# Nanobody substitutions against a thioredoxin domain-containing protein

A lone arginine stands out from a helix in a site otherwise rich in acidic and aliphatic side chains. The site belongs to the target, a thioredoxin domain-containing protein from sulfur-oxidizing symbionts, and the binder is a 126-residue nanobody (VHH). All structures and changes in binding described here are predictions, not measurements.

Target sequence, possibly one domain of the protein: MMRCFSIALVALLLLSCSNTTPYPALQLSTYEGESIELDQNTPLTLLYFFSMSNPVSIGELYKLHKNILDEEIDIIAIAIQVDRPPNVAIIQRKLLIPIVIDNDNRISPEFGGMQLTPAIKLIKTGNVLYSDDGSIDYEVLNELIANNK

Starting nanobody: QVQLVESGGGLVQAGGSLRLSCAASGRTSGISAMGWFRQAQGKEREFVATIGRGGGIKYYTNSVKGRFTISRDDATNTVYLQMNSLKPEDTAIYYCAALVGGGSTATTYPDTMDYWGQGTQVTVSS

Modelled complex:
Amino acid sequence: MMRCFSIALVALLLLSCSNTTPYPALQLSTYEGESIELDQNTPLTLLYFFSMSNPVSIGELYKLHKNILDEEIDIIAIAIQVDRPPNVAIIQRKLLIPIVIDNDNRISPEFGGMQLTPAIKLIKTGNVLYSDDGSIDYEVLNELIANNK
Amino acid sequence: QVQLVESGGGLVQAGGSLRLSCAASGRTSGISAMGWFRQAQGKEREFVATIGRGGGIKYYTNSVKGRFTISRDDATNTVYLQMNSLKPEDTAIYYCAALVGGGSTATTYPDTMDYWGQGTQVTVSS
């Protein structure tokens, strides 16, 4: 009610009654130096924040890959607390998931922050649509992906 | 079943600009990503920039970020590469490529692309 009431009184910007968090235009760099731009035109994209260590990191990304039912969604993995990185180029190629190294965890605050790893942020066109961390509820996540394509 | 046609290449002085275009025709409905790769004489074909559906996620090789901008018109299945502040080391044949199906993350590797154009020469004189 309160957010919808404010929208009705102030401006006709098409702000929904949804509970979304905006994110700014960002440029991310993958481990191999490729640049990724996220902005107001970014389609439905899944951000996956995780702690990278050998060999657990491979298992976490493989688990993510298996639990996401939509084979065409863009996924960007963001590794924090990198201790001993595995062969990232091989993992990126095998799973088709780019990996961004963020040792200082400077990226997640731009998307509303996180409490636990692993964490996800489902984003679309300048907004965070859904966040989860710790024990990720993949059933809810996959429903949201399907409904927001 | 997809044809890609590049245009916009040519000779330009260092510091100059060029805009490449690539139009896709044929069975384009499944194209998930389009982009540009380049091959300098005596070198392997390398990733330059790619873009996903709906003007989506944009990827750039490190040596071109801040200088090149990729964009895409999904209605016409045309991708553009605006190349600014050109350097002699940008001299290459620039190839358009398209990926059918999958996510856009596979577009940084030449051997994952499904279709290729014939290429357009870009020459940057010093």
């Amino acid at each position: 009610m309160m957010r919808c009431f404010s929208i009705a009184l102030v401006a006709l910007l098409l702000l929904s009654c949804s509970n979304t968090t905006p994110y700014p235009a960002l440029q991310l760099s993958t481990y191999e130096g490729e640049s990724i731009e996220l902005d107001q035109n970014t389609p439905l994209t899944l951000l996956y924040f995780f702690s990278m260590s050998n060999p657990v990191s491979i298992g976490e990304l493989y688990k993510l890959h298996k639990n996401i039912l939509d084979e065409e969604i863009d996924i960007i993995a963001i590794a924090i607390q990198v201790d001993r990185p595995p062969n990232v180029a091989i993992i990126q190629r095998k799973l088709l998931i780019p990996i961004v190294i963020d040792n200082d965890n400077r990226i997640s605050p731009e998307f509303g922050g996180m409490q636990l790893t692993p964490a996800i942020k489902l984003i679309k066109t300048g907004n965070v649509l859904y966040s989860d961390d710790g024990s990720i509820d993949y059933e809810v996540l996959n429903e949201l992906i399907a409904n927001n394509k | 079943q997809v044809q890609l046609v590049e245009s916009g290449g040519g000779l330009v002085q260092a510091g100059g600009s060029l805009r490449l275009s690539c139009a896709a025709s044929g069975r384009t409905s499944g194209i998930s990503a389009m982009g540009w790769f380049r091959q300098a004489q005596g070198k392997e074909r390398e990733f330059v920039a790619t873009i996903g559906r709906g003007g989506g996620i944009k990827y750039y090789t490190n040596s071109v970020k801040g200088r090149f901008t990729i964009s895409r018109d999904d209605a016409t299945n045309t991708v553009y590469l605006q190349m600014n502040s050109l350097k002699p080391e940008d001299t290459a044949i620039y190839y358009c490529a398209a990926l059918v199906g999958g996510g856009s993350t596979a577009t940084t590797y030449p051997d994952t692309m499904d279709y290729w154009g014939q290429g357009t020469q870009v020459t940057v004189s010093s």

Numbering runs sequentially along each chain and follows no antibody scheme. At the start, the arginine, target R93, forms a salt bridge with binder D111, while binder K58 and Y60 pair their backbones with target E37 and S35. Each mutant adds a substitution to the parent sequence, meaning the best binder so far.

## 1. G56S

With G56S, the binder's predicted hold on the target loosens. In the parent sequence this CDR2 glycine only grazes target N41 and P43, and with serine the complex has no reliable placement. The loop may need glycine's small size or backbone freedom, and G56 stays.

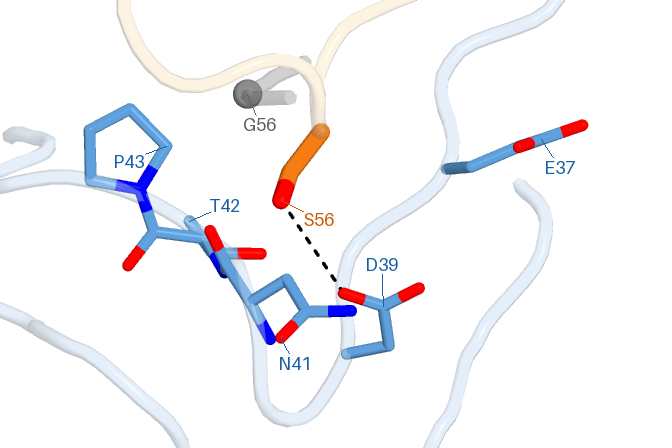
G56S near target N41 and P43, with the old side chain in gray, the new one in orange and target residues in blue. The close-ups each come from a single predicted structure, whose polar contacts are dashed; the text counts only contacts that most of the models share.

## 2. K58M

The K58M mutant is predicted to bind more weakly than the parent sequence. K58, in CDR2, shares a backbone hydrogen bond with target E37, whereas the mutant cannot be placed with confidence. Methionine could make the same bond, so this contact does not explain the loss. Lysine is kept.

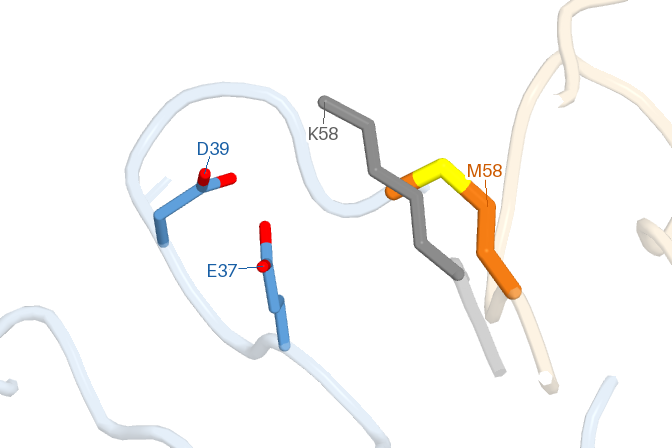
K58M beside target E37 and D39.

## 3. G103W

G103W leaves the nanobody a stronger binder in the prediction. The CDR3 glycine hardly reaches target E71 and D74, but tryptophan lies against target H65, I68, E71 and I75. Its broad ring probably buries nonpolar surface that glycine leaves uncovered. Elsewhere, binder N62 gains contact with target G33, and binder Y109 and T112 with target L96. This mutant becomes the parent sequence.

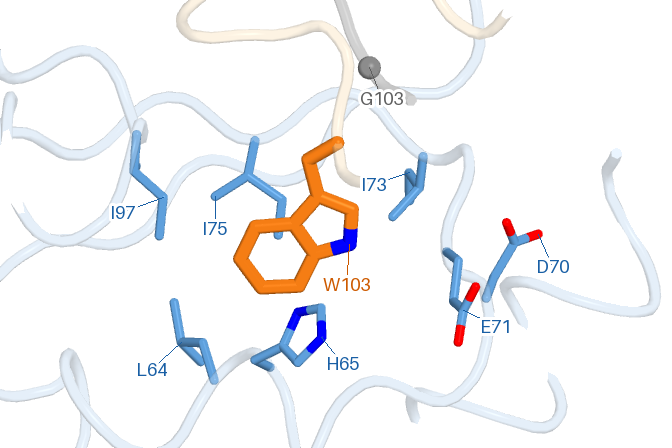
G103W among target H65, E71 and I75.

## 4. G102S

The G102S substitution sharply reduces predicted affinity for the target. G102, next to the new tryptophan in CDR3, only brushes target E71, and the serine mutant has no dependable binding mode. With so little direct contact to lose, a change in loop shape is a plausible cause. Glycine remains.

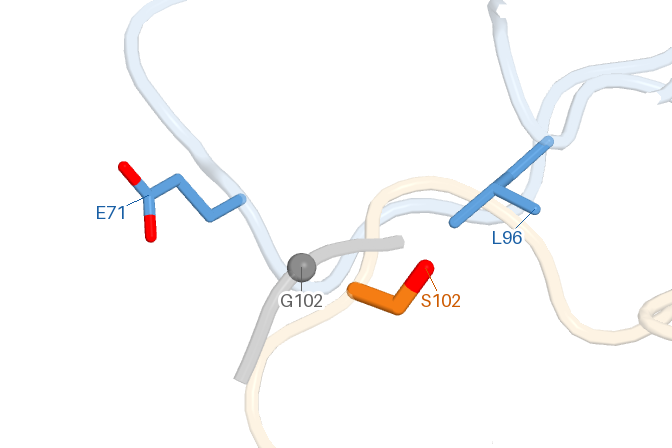
G102S with target E71 and L96.

## 5. Y109L

For Y109L, the predicted outcome is a large loss of affinity. This CDR3 tyrosine hydrogen-bonds to target E32 and Q92 and rests against target E32, R93 and L96. With leucine, no convincing complex emerges. Leucine is hydrophobic but lacks the flat ring and hydroxyl that appear to suit this partly polar patch, and Y109 is retained.

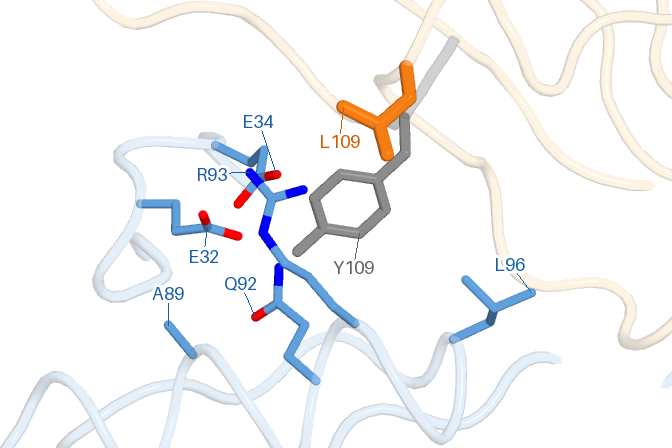
Y109L facing target E32, Q92, R93 and L96.

## 6. W103Y

W103Y makes about no difference to modelled complex formation. Tyrosine keeps the CDR3 contacts with target H65 and I75 but gives up those with I68 and E71. An aromatic ring against H65 and I75 may therefore supply most of the benefit at this position. The parent sequence keeps tryptophan.

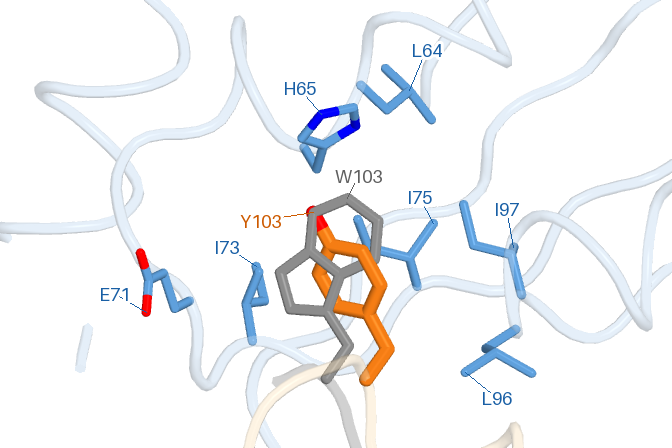
W103Y near target H65, E71 and I75.

## 7. I57V

With I57V, the computed hold on the target is essentially unchanged. I57, in CDR2, sits against target T45 and D74, and its backbone hydrogen-bonds to D74. The shorter valine preserves the D74 interactions but loses T45, while binder S104 loses a hydrogen bond to D74. Neither loss seems costly, and I57 stays in the parent sequence.

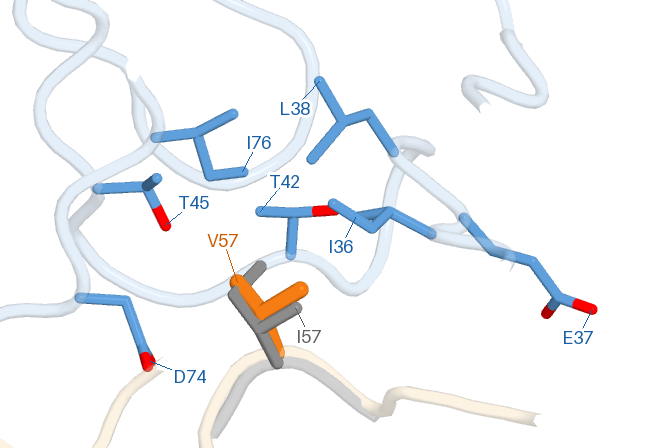
I57V beside target T45, D74 and I76.

## 8. T105P

The T105P mutant is expected to bind far more weakly than the parent sequence. T105, in CDR3, contacts target I75 and P98 and hydrogen-bonds to the backbone of target L96. The proline mutant has no reliable placement. Proline removes the hydroxyl and constrains the backbone, either of which could unseat the loop, and it is not carried forward.

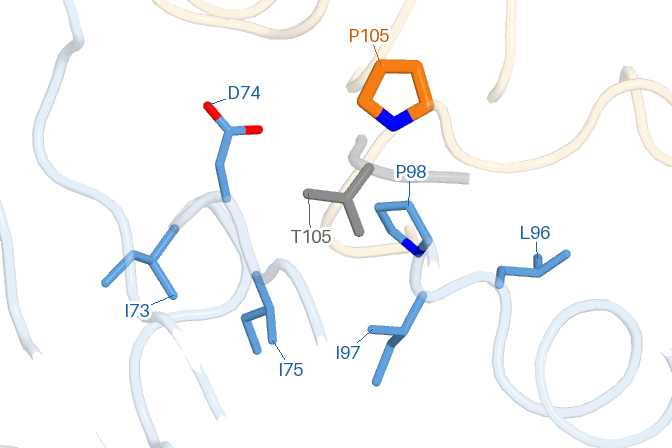
T105P among target I75, L96 and P98.

## 9. Y109R

Y109R leaves the nanobody a weaker predicted binder. Tyrosine's hydrogen bonds and packing give way to a glancing contact with target R93. As with leucine, losing the ring and hydroxyl probably matters, and arginine also brings a like charge near R93. A new backbone hydrogen bond between binder W103 and target E71 does not make up the difference, so tyrosine stays.

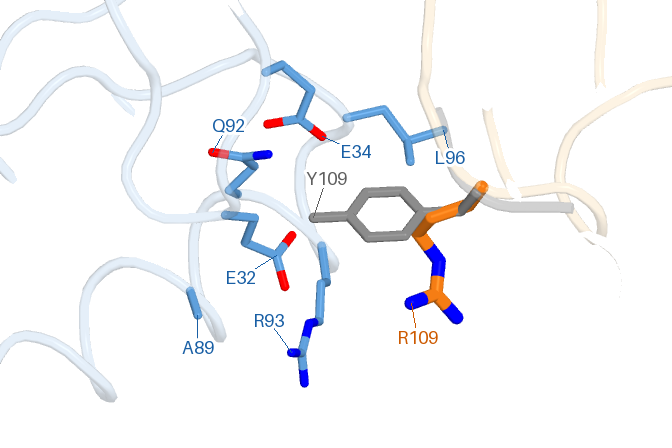
Y109R facing target E32, Q92, R93 and L96.

## 10. R53Y

The R53Y substitution reduces computed affinity for the target. R53, in CDR2, lies along target E72 and forms a salt bridge with it, whereas tyrosine makes no lasting contact with the target. A long, positively charged side chain seems a better partner for this glutamate than a neutral ring. Arginine is kept.

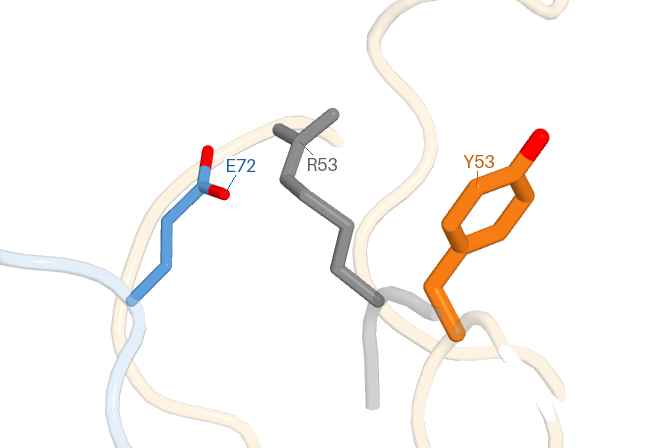
R53Y with target E72.

## 11. I57L

For I57L, the predicted outcome is a large gain of affinity. Leucine keeps the packing and backbone hydrogen bond with target D74, and trades target T45 for I36, P43 and I76. Isoleucine and valine branch right next to the backbone, while leucine branches one carbon farther out, which probably fits this nonpolar patch better.

CDR3 contacts shift too. Binder S104 gains hydrogen bonds to the backbone of target E71 and E72 and packing against E72, but loses a hydrogen bond to D74. Binder A106 loses contact with target L96. The new parent sequence carries both L57 and W103.

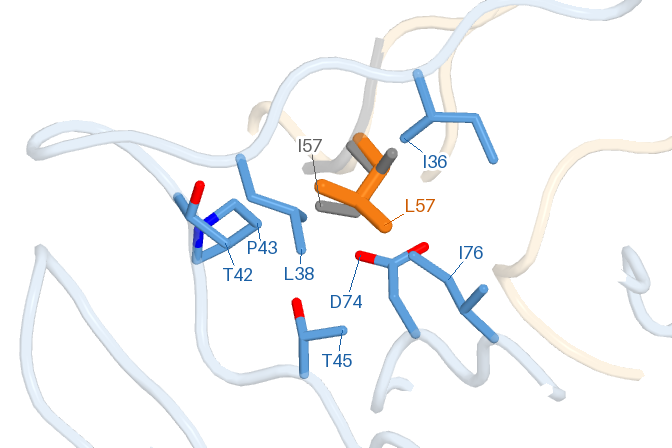
I57L among target I36, P43, D74 and I76.

## 12. G54P

G54P brings a gain in modelled complex formation. Neither glycine nor proline at this CDR2 position touches the target consistently, so direct contacts do not explain it. Proline may steady the loop in a useful shape. Binder A106 regains target L96, while binder K65 loses a hydrogen bond to target Q27 and binder S104 loses its bonds to the backbone of target E71 and E72. P54 joins the parent sequence.

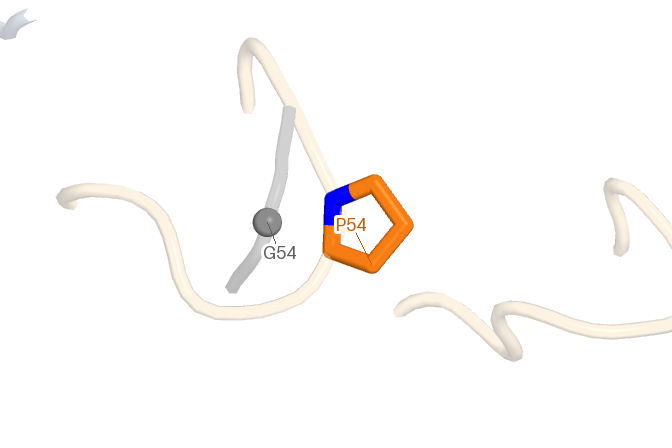
G54P, with no target residue close enough to be drawn.

## 13. T108S

With T108S, the predicted hold on the target stays about the same. Both CDR3 residues touch target E34 and hydrogen-bond to it, and serine adds a bond from its backbone. Binder Y109 also gains packing against target Q92. The shared hydroxyl seems to matter more than threonine's methyl group. The parent sequence keeps T108.

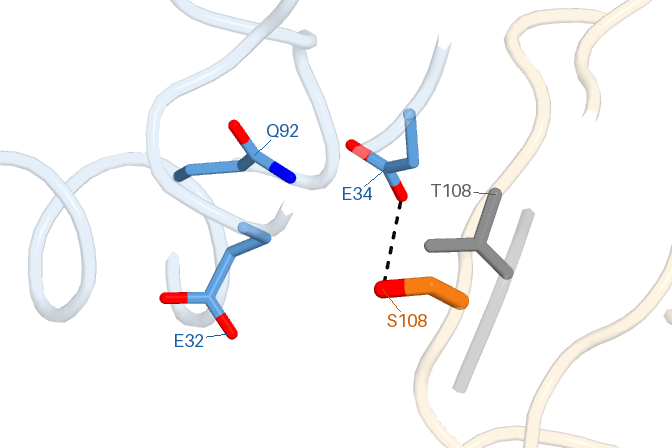
T108S near target E32, E34 and Q92.

## 14. G56V

The G56V mutant is predicted to bind far more weakly than the parent sequence. G56 now just skims target P43 and D74, and valine leaves the binder without a credible position on the target. Since polar serine and nonpolar valine both fare worse, the likely constraint is space or backbone geometry in CDR2. Glycine is retained.

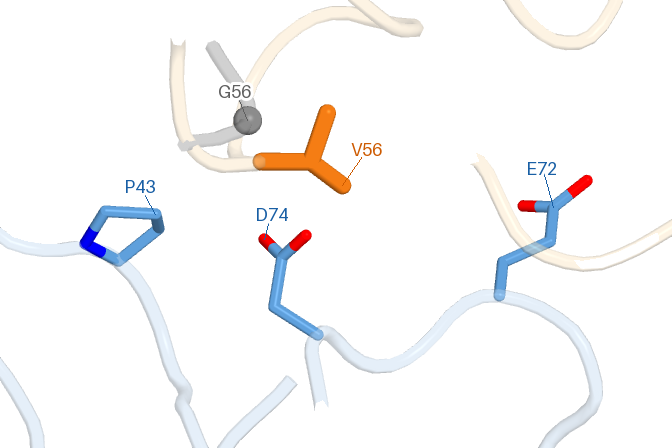
G56V beside target P43, E72 and D74.

## 15. L57P

L57P leaves the nanobody a much weaker binder in the prediction. L57 nestles against target P43, D74 and I76, with its backbone hydrogen-bonded to D74, while the proline mutant yields no trustworthy complex. Isoleucine, valine and leucine all make that bond. Proline has no amide hydrogen to donate, which may explain the loss, along with its shorter reach. Leucine stays.

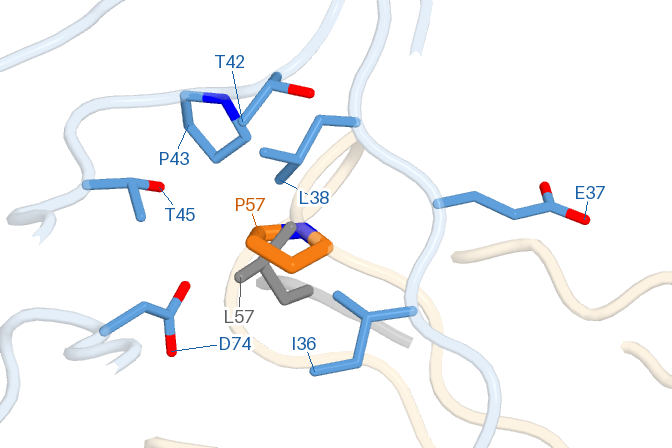
L57P among target I36, P43, T45 and D74.

## The final design

The best design overall carries G54P, I57L and G103W. It is predicted to bind far more strongly than the starting nanobody, and its interface is modelled with confidence.

Final nanobody: QVQLVESGGGLVQAGGSLRLSCAASGRTSGISAMGWFRQAQGKEREFVATIGRPGGLKYYTNSVKGRFTISRDDATNTVYLQMNSLKPEDTAIYYCAALVGGWSTATTYPDTMDYWGQGTQVTVSS

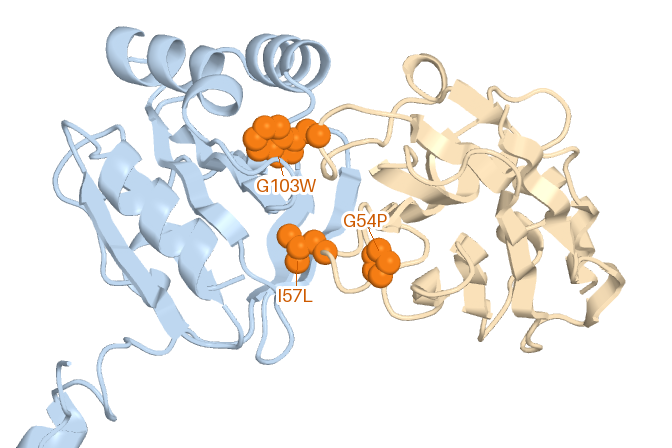
The whole final complex, with the target in pale blue, the binder in pale orange and the side chains that differ from the start as orange spheres.

## What this target wants from a binder

The predictions favor covering the nonpolar patches between the target's acidic residues. Binder position 57 does best with leucine, which reaches target P43 and I76 while its backbone bonds to D74. Position 103 suits an aromatic ring, tryptophan or tyrosine, against target H65 and I75.

Around these, the predictions favor tyrosine at binder position 109 against target Q92, R93 and L96, arginine at 53 facing target E72, and a small hydroxyl side chain at 108 for target E34. Binder Y60's backbone pairing with target S35 and binder D111's salt bridge with target R93 appear in both the starting and final complexes, though no mutant tests them.

The substitutions to avoid, by these predictions, are serine or valine at binder G56, serine at G102, methionine at K58, tyrosine at R53, and leucine or arginine at Y109. Proline depends on its location: it is favored at 54, away from the target surface, and strongly disfavored at the contact positions 57 and 105.